# Tuning a nanobody against a bacterial DUF2442 protein

The starting design is a 123-residue nanobody, modelled against a patch of loops and helices on a bacterial DUF2442 domain-containing protein.

Target: MIYVTKVQVVGPNSLLLTYNDGLVKPVNLRRMLWGEIFEHLRDLDYFAQVQLNEWTVYWPNGADFAPEFLYQMEPEPSPLVKA

Starting nanobody: EVQLVESGGRLVRTGGSLRLSCAASGFISIIKVVGWFRQAPGKEREVVAAIFTIDGSTTHASFVKGRFTISRDNAKNTVYLQMNSLKPEDTAVYYCAAARYTGGLGPEFYDYWGQGTQVTVSS

A model of the two together, with the target as the first chain:
Amino acid sequence: MIYVTKVQVVGPNSLLLTYNDGLVKPVNLRRMLWGEIFEHLRDLDYFAQVQLNEWTVYWPNGADFAPEFLYQMEPEPSPLVKA
Amino acid sequence: EVQLVESGGRLVRTGGSLRLSCAASGFISIIKVVGWFRQAPGKEREVVAAIFTIDGSTTHASFVKGRFTISRDNAKNTVYLQMNSLKPEDTAVYYCAAARYTGGLGPEFYDYWGQGTQVTVSS
Repeated sequence: MIYVTKVQVVGPNSLLLTYNDGLVKPVNLRRMLWGEIFEHLRDLDYFAQVQLNEWTVYWPNGADFAPEFLYQMEPEPSPLVKA
Repeated sequence: EVQLVESGGRLVRTGGSLRLSCAASGFISIIKVVGWFRQAPGKEREVVAAIFTIDGSTTHASFVKGRFTISRDNAKNTVYLQMNSLKPEDTAVYYCAAARYTGGLGPEFYDYWGQGTQVTVSS
């Protein structure tokens, strides 16, 4: 049983997610925004309204994702930041 | 503990119309999306249309181009797929599926599945 414990917006349609097992992983949701319920998420101000419930991320209009799906997504490549 | 039963599949001619039904029963309060999928022989199961329970909004795959319409009757816990202007390439087994979450396109996002109903479109 995997669930999300922390969310940060880190880019256009990108979230940094922390899970109950301690994994921290950036995911890009741009290609997952299928359907009318997800069209508002293409607006960056609306995307930034993401919330967390006991299990996963959601938005005010009810859009959400299964925590297991987010866990299994390939991480978004991040450019190496200079230390 | 959610049961989905499709009905309405049959043989129709090219250009014809057909309405599929999906009756839901059991613990349906957890369902956030009902979708129609289809699978032709030798092909992957693909999404046709979906309806979101929170607001009744719908989405349709681009390949149906307004020919198919998903709808619902909440009093009967039933979701429909109206299929118009049918083509031989629409021949497939059509499945009703239900999901506990709203995000995702493919069949891997759906938790509950019906047994399927055969639609055959002849020339």

All the structures and binding effects here are computed predictions, not laboratory measurements. Numbering runs sequentially along each chain, without an antibody scheme.

The nanobody's CDR3 loop supplies much of the interface. Its Tyr101 lies across target Thr56 and the stretch from Asp64 to Pro67, while its Thr102 and Gly103 hydrogen-bond to target Asp64. Binder Leu105 rests on target Trp34, and binder Phe109 on target Phe69. Outside CDR3, binder Lys32 forms a salt bridge with target Asp64, and CDR2 and framework Val47 meet the target around Trp34 and Ile37.

Each candidate is built from the best design so far, the incumbent, and compared with it. Substitutions carry forward only when a candidate takes its place.

## 1. G103Y

Binder Gly103 shares a backbone hydrogen bond with target Asp64. The predicted outcome of G103Y is a large loss of binding. No reliable pose emerges, perhaps because backbones this close leave little room for a ring.

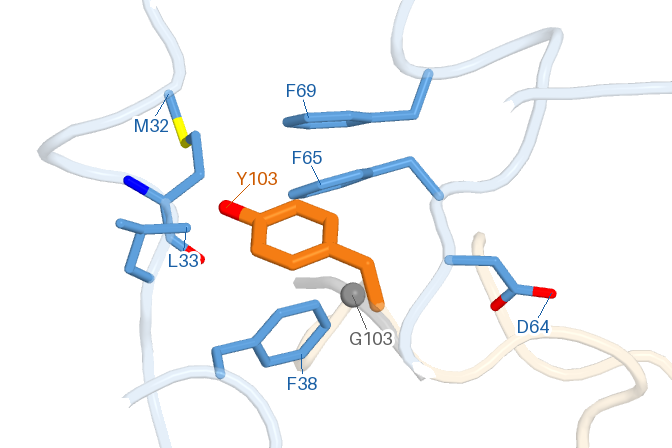
G103Y near target Phe38, Asp64 and Phe65, with the old residue gray, the new one orange and target residues blue. The close-ups each come from a single predicted structure, whose polar contacts are dashed; the discussion ignores those that don't recur across predictions.

## 2. G103Y/L105F

The same tyrosine now comes with phenylalanine in place of binder Leu105, which touches target Trp34. This sequence is predicted to bind far more loosely, and its placement is uncertain. G103Y alone could account for that, so we learn little about L105F.

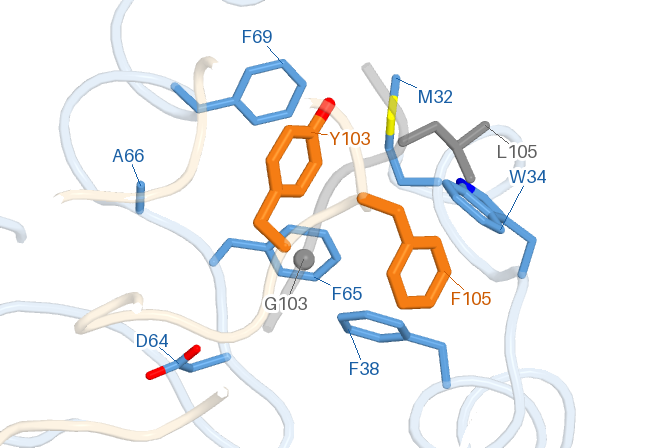
G103Y/L105F beside target Trp34, Asp64 and Phe69.

## 3. V33T

Binder Val33, in CDR1, has no consistent target contact. In the model, V33T appears to leave the nanobody no better or worse at binding. Threonine adds a hydroxyl within a similar shape and likewise makes no lasting contact.

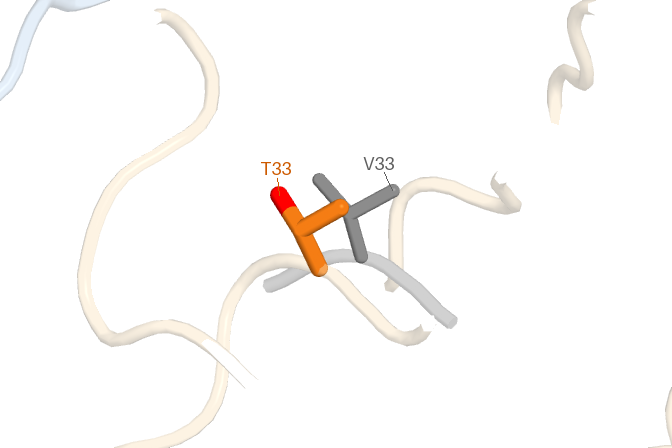
V33T, with no target residue near enough to draw.

## 4. T102H

Binder Thr102 sits against target Ile37 and Phe38 while hydrogen-bonding to Asp64. According to the model, T102H decreases binding. There is no dependable pose to inspect, but a histidine ring probably cannot reproduce the bonding geometry of threonine's hydroxyl.

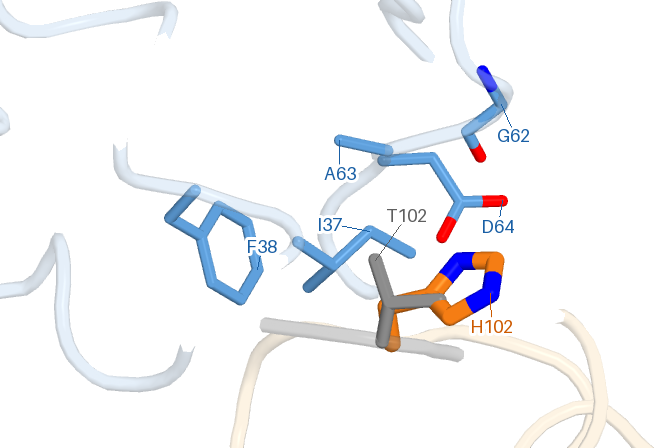
T102H among target Ile37, Phe38 and Asp64.

## 5. F52K/Y101S

Binder Phe52, in CDR2, leans on target Ile37, and binder Tyr101 covers target Thr56 and Asp64 through Pro67. With F52K/Y101S built in, the target is expected to find the nanobody a far looser partner. The model settles on no clear pose. Losing both aromatic surfaces is a plausible cause, though their shares cannot be separated.

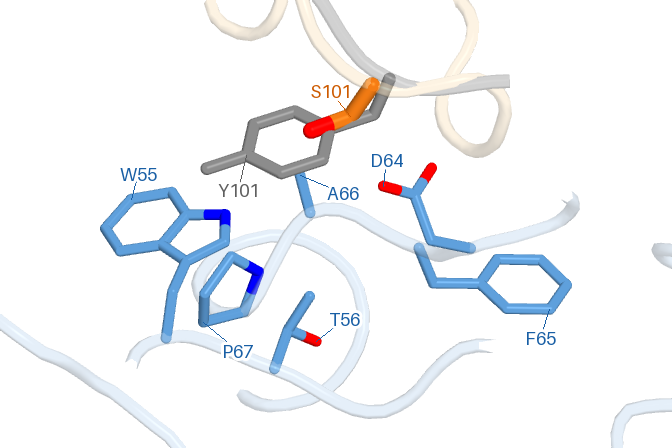
Y101S beside target Thr56, Phe65 and Pro67.

## 6. F52Q

Here glutamine replaces the binder's Phe52 ring on target Ile37. The variant is predicted to bind about as tightly as the incumbent. Gln52 still meets Ile37, suggesting that this contact does not require an aromatic ring.

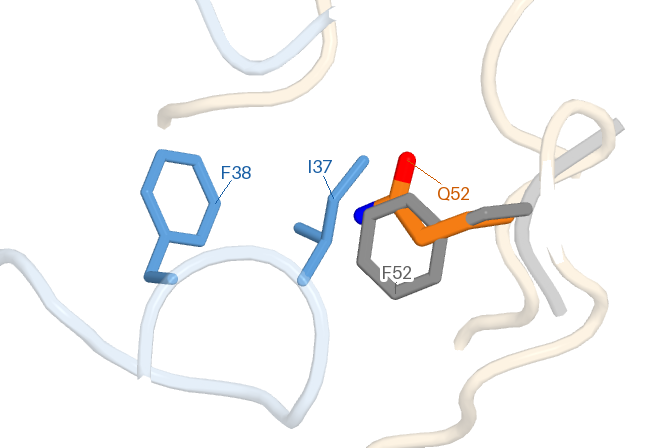
F52Q next to target Ile37 and Phe38.

## 7. G103I

Branched isoleucine replaces binder Gly103, the backbone partner of target Asp64. The computed outcome is a large loss of binding, with no trustworthy pose. Taken with tyrosine, this suggests the position needs glycine's small size or its freedom of backbone angles.

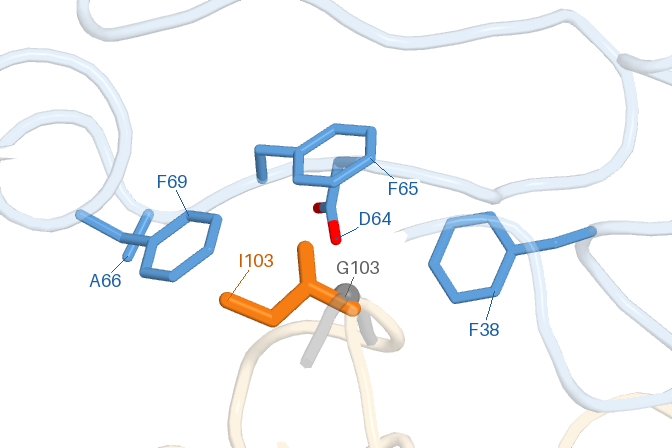
G103I near target Phe38, Asp64 and Phe65.

## 8. G104P/Y110M

In CDR3, binder Gly104 only grazes target Trp34 and Phe65, and binder Tyr110 has no stable contact. The sequence containing G104P/Y110M is predicted to bind more tightly and becomes the incumbent.

Pro104 nestles against target Met32 and Phe69, and binder Gly103 gains a backbone hydrogen bond to target Ala66. Met110 stays unengaged. Proline may stiffen the loop while adding nonpolar contact, but this pair cannot establish which substitution deserves the credit.

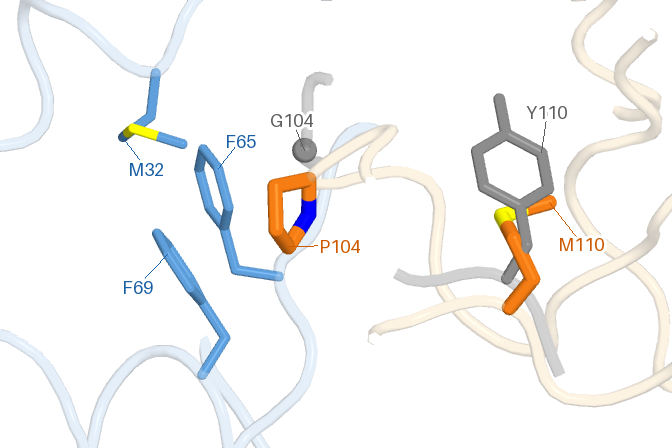
G104P/Y110M with target Met32, Phe65 and Phe69.

## 9. P104M

Methionine replaces the binder's new Pro104, which touches target Met32 and Phe69. In the model, P104M appears to leave the nanobody much worse at binding, without a well-defined pose. Methionine is also nonpolar, so proline's compact, constrained ring seems to matter.

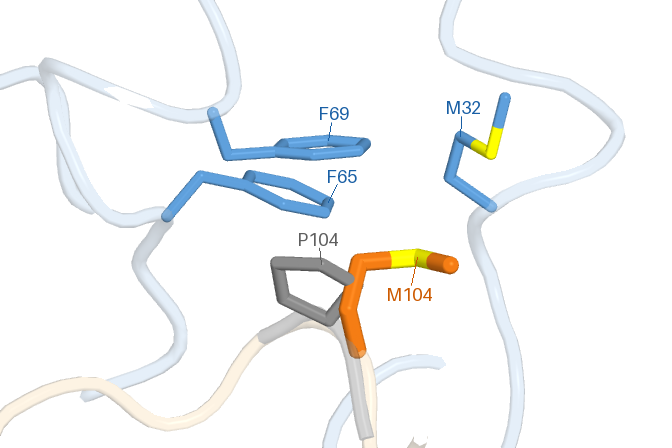
P104M facing target Met32, Phe65 and Phe69.

## 10. S57G/P104F

Binder Ser57, in CDR2, lies against target Glu36, and binder Pro104 against target Met32 and Phe69. According to the model, S57G/P104F decreases binding.

Gly57 hardly reaches Glu36, while Phe104 keeps proline's partners and adds target Trp34. Binder Ile54 picks up target Gly62, but binder Thr102 leaves target Ala63. The added contacts may not repay the greater flexibility of both loops, although either substitution could be responsible.

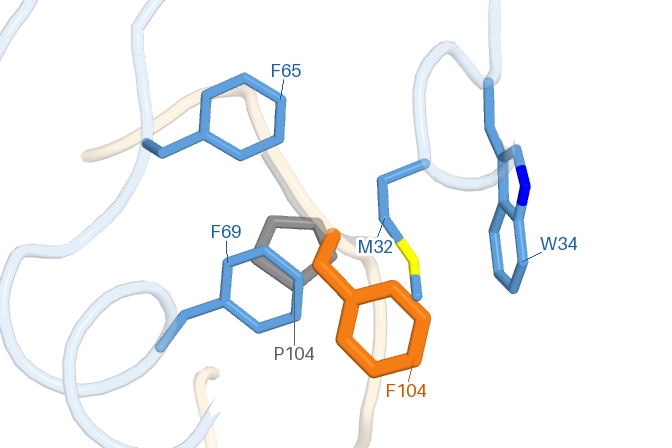
P104F among target Met32, Trp34 and Phe69.

## 11. D55L

Binder Asp55, in CDR2, just brushes target Ile37. With D55L, the target is expected to find the nanobody a looser partner. Leu55 contacts target Asn61, whose polar amide may be a poor match for a greasy side chain.

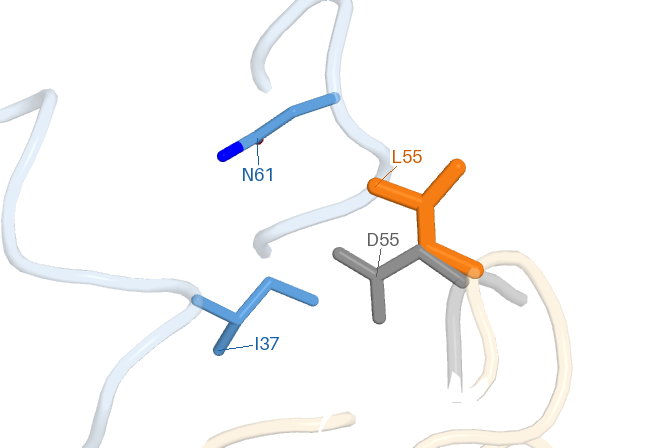
D55L beside target Ile37 and Asn61.

## 12. S57Y/T58R

Binder Ser57 touches target Glu36, which binder Thr58 only skims. The S57Y/T58R variant is predicted to bind about as tightly as the incumbent. Tyr57 spans target Glu36 and Ile37, and the Arg58 backbone hydrogen-bonds to Glu36, while binder Thr102 loses target Ala63. These changes may offset each other.

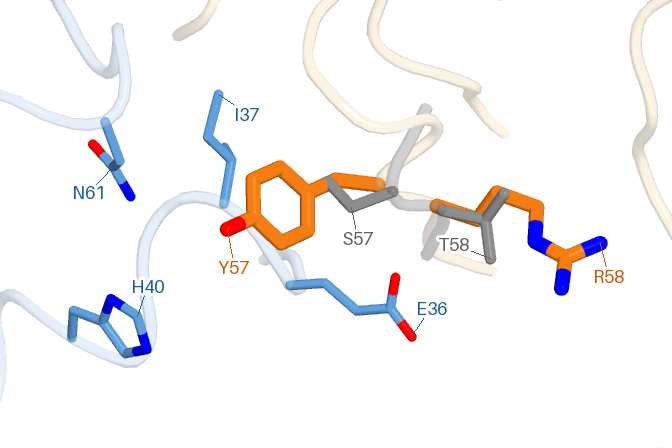
S57Y/T58R near target Glu36, Ile37 and His40.

## 13. F52I

Isoleucine replaces binder Phe52 against target Ile37. The modelled outcome is no real change in binding. Ile52 keeps that contact, and binder Thr58 gains a backbone hydrogen bond to target Glu36, but binder Thr102 slips off target Ala63. It looks like an even trade.

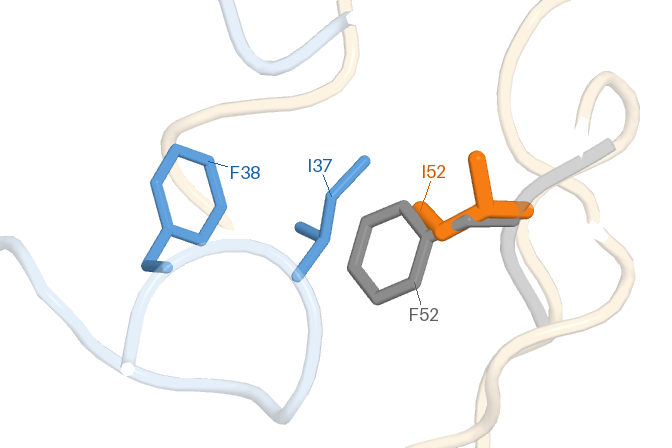
F52I alongside target Ile37 and Phe38.

## 14. V33T

Binder Val33, still without a regular target contact, becomes threonine again, now alongside G104P/Y110M. This sequence is predicted to bind more tightly and takes over as incumbent. Thr33 has no steady partner either, so the contacts explain neither the gain nor the difference from candidate 3.

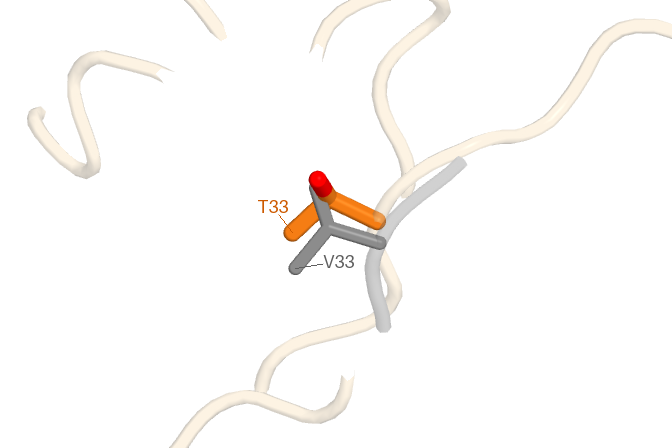
V33T, with no target residue within drawing range.

## 15. F52I

Binder Phe52, on target Ile37, again becomes isoleucine, this time with Thr33 present. In the model, F52I appears to leave the nanobody better at binding, and it is carried forward.

Ile52 holds Ile37, and the backbone of binder Thr58 bonds to target Glu36. Binder Val47 and Thr59 also recover their original contacts with target Trp34. The smaller side chain may let this face settle closer, a benefit that evidently depends on the surrounding sequence.

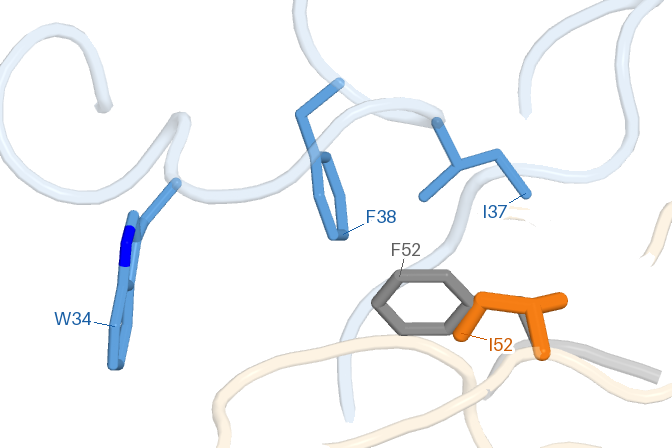
F52I with target Trp34, Ile37 and Phe38.

## 16. L105G

Binder Leu105 rests on target Trp34. According to the model, L105G sharply decreases binding. Gly105 makes no persistent contact, and the likely cost is lost hydrophobic cover for the tryptophan, perhaps with a floppier CDR3.

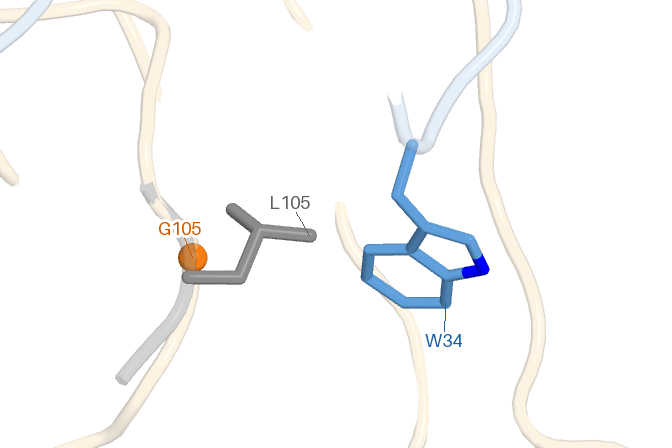
L105G opposite target Trp34.

## 17. S57Y/Y101W

Binder Ser57 contacts target Glu36, while binder Tyr101 spans target Thr56 and Asp64 through Pro67. With S57Y/Y101W, the target is expected to find the nanobody a much looser partner.

Both positions keep their partners, with Tyr57 adding target Ile37 and Trp101 adding target Trp55. However, binder Val47 loses target Trp34, binder Thr59 loses target Gly35, and binder Thr58 loses a hydrogen bond to target Glu36. Extra bulk at either site may lever that edge away.

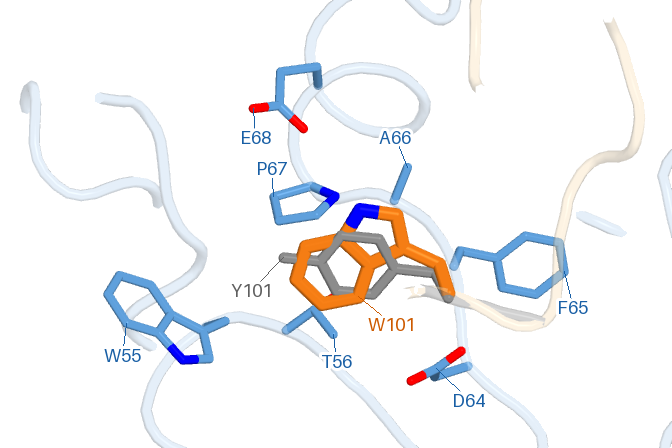
Y101W beside target Trp55, Thr56 and Pro67.

## 18. T102P

Binder Thr102 touches target Ile37 and Ala63, and bonds to Asp64 through both backbone and side chain. The T102P variant is predicted to bind far less tightly than the incumbent, and has no convincing pose. Proline lacks both the hydroxyl and the backbone NH, so it probably dismantles that network.

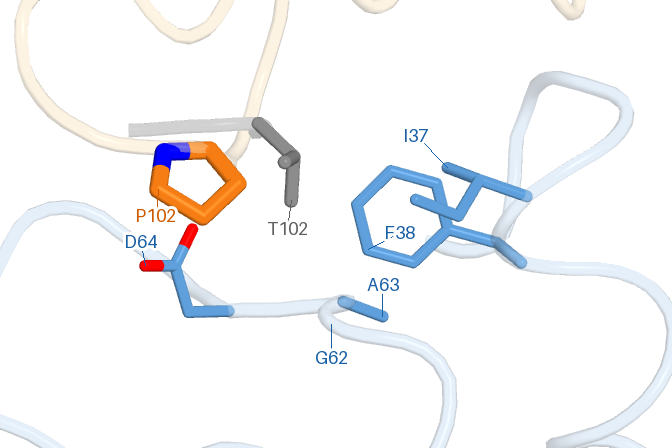
T102P laid onto the incumbent's pose, near target Ile37, Ala63 and Asp64.

## 19. S57Q

Longer glutamine replaces binder Ser57 beside target Glu36. The predicted outcome is a large loss of binding.

Gln57 touches target Glu36 and Ile37 and hydrogen-bonds to the Ile37 backbone. Meanwhile, binder Thr58 loses a bond to Glu36 and binder Thr102 loses target Ala63. The new bond may displace CDR2, though these shifts do not fully explain so large a drop.

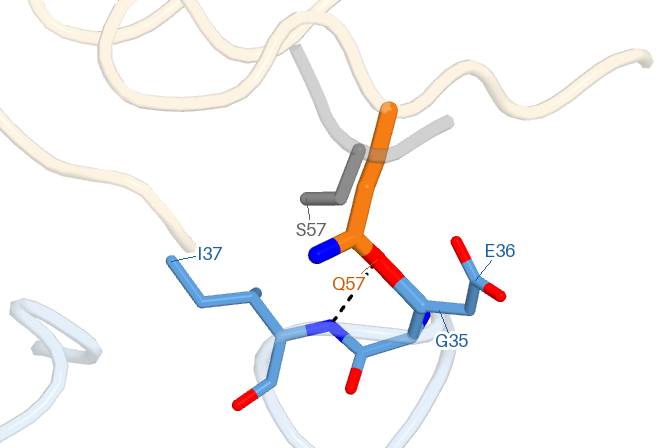
S57Q next to target Gly35, Glu36 and Ile37.

## What this target wants

The best design is candidate 15, carrying V33T/F52I/G104P/Y110M. It is predicted to bind far better than the start, with a confidently modelled interface.

Final nanobody: EVQLVESGGRLVRTGGSLRLSCAASGFISIIKTVGWFRQAPGKEREVVAAIITIDGSTTHASFVKGRFTISRDNAKNTVYLQMNSLKPEDTAVYYCAAARYTGPLGPEFMDYWGQGTQVTVSS

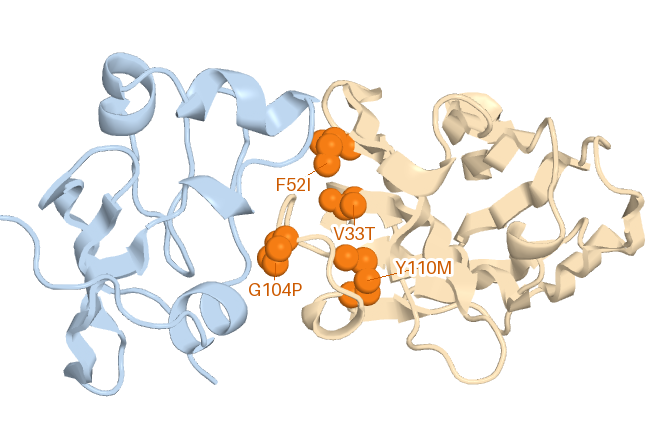
The final complex, with the target pale blue, the binder pale orange and side chains that differ from the start as orange spheres.

The predictions favor a CDR3 fitted closely to the target backbone around Asp64. On the binder, that means tyrosine at 101 for broad packing, threonine at 102 for hydrogen bonds and glycine at 103 for a close approach. They also favor rigid proline at 104 against target Phe69, and hydrophobic leucine at 105 on target Trp34. Binder Lys32 and Phe109 add a salt bridge and aromatic packing, although neither is varied here.

In CDR2, the predictions favor isoleucine at 52 against target Ile37, with aspartate kept at 55 and serine at 57. Binder Ile52 and Thr33 each help only in a later background, so a neutral substitution can merit another try.

The changes to avoid, on these predictions, are bulk at binder position 103, replacing Thr102 or Pro104, and stripping away Leu105's side chain. Larger residues at 57 and 101 also call for caution, since new local contacts can come with losses elsewhere in the interface.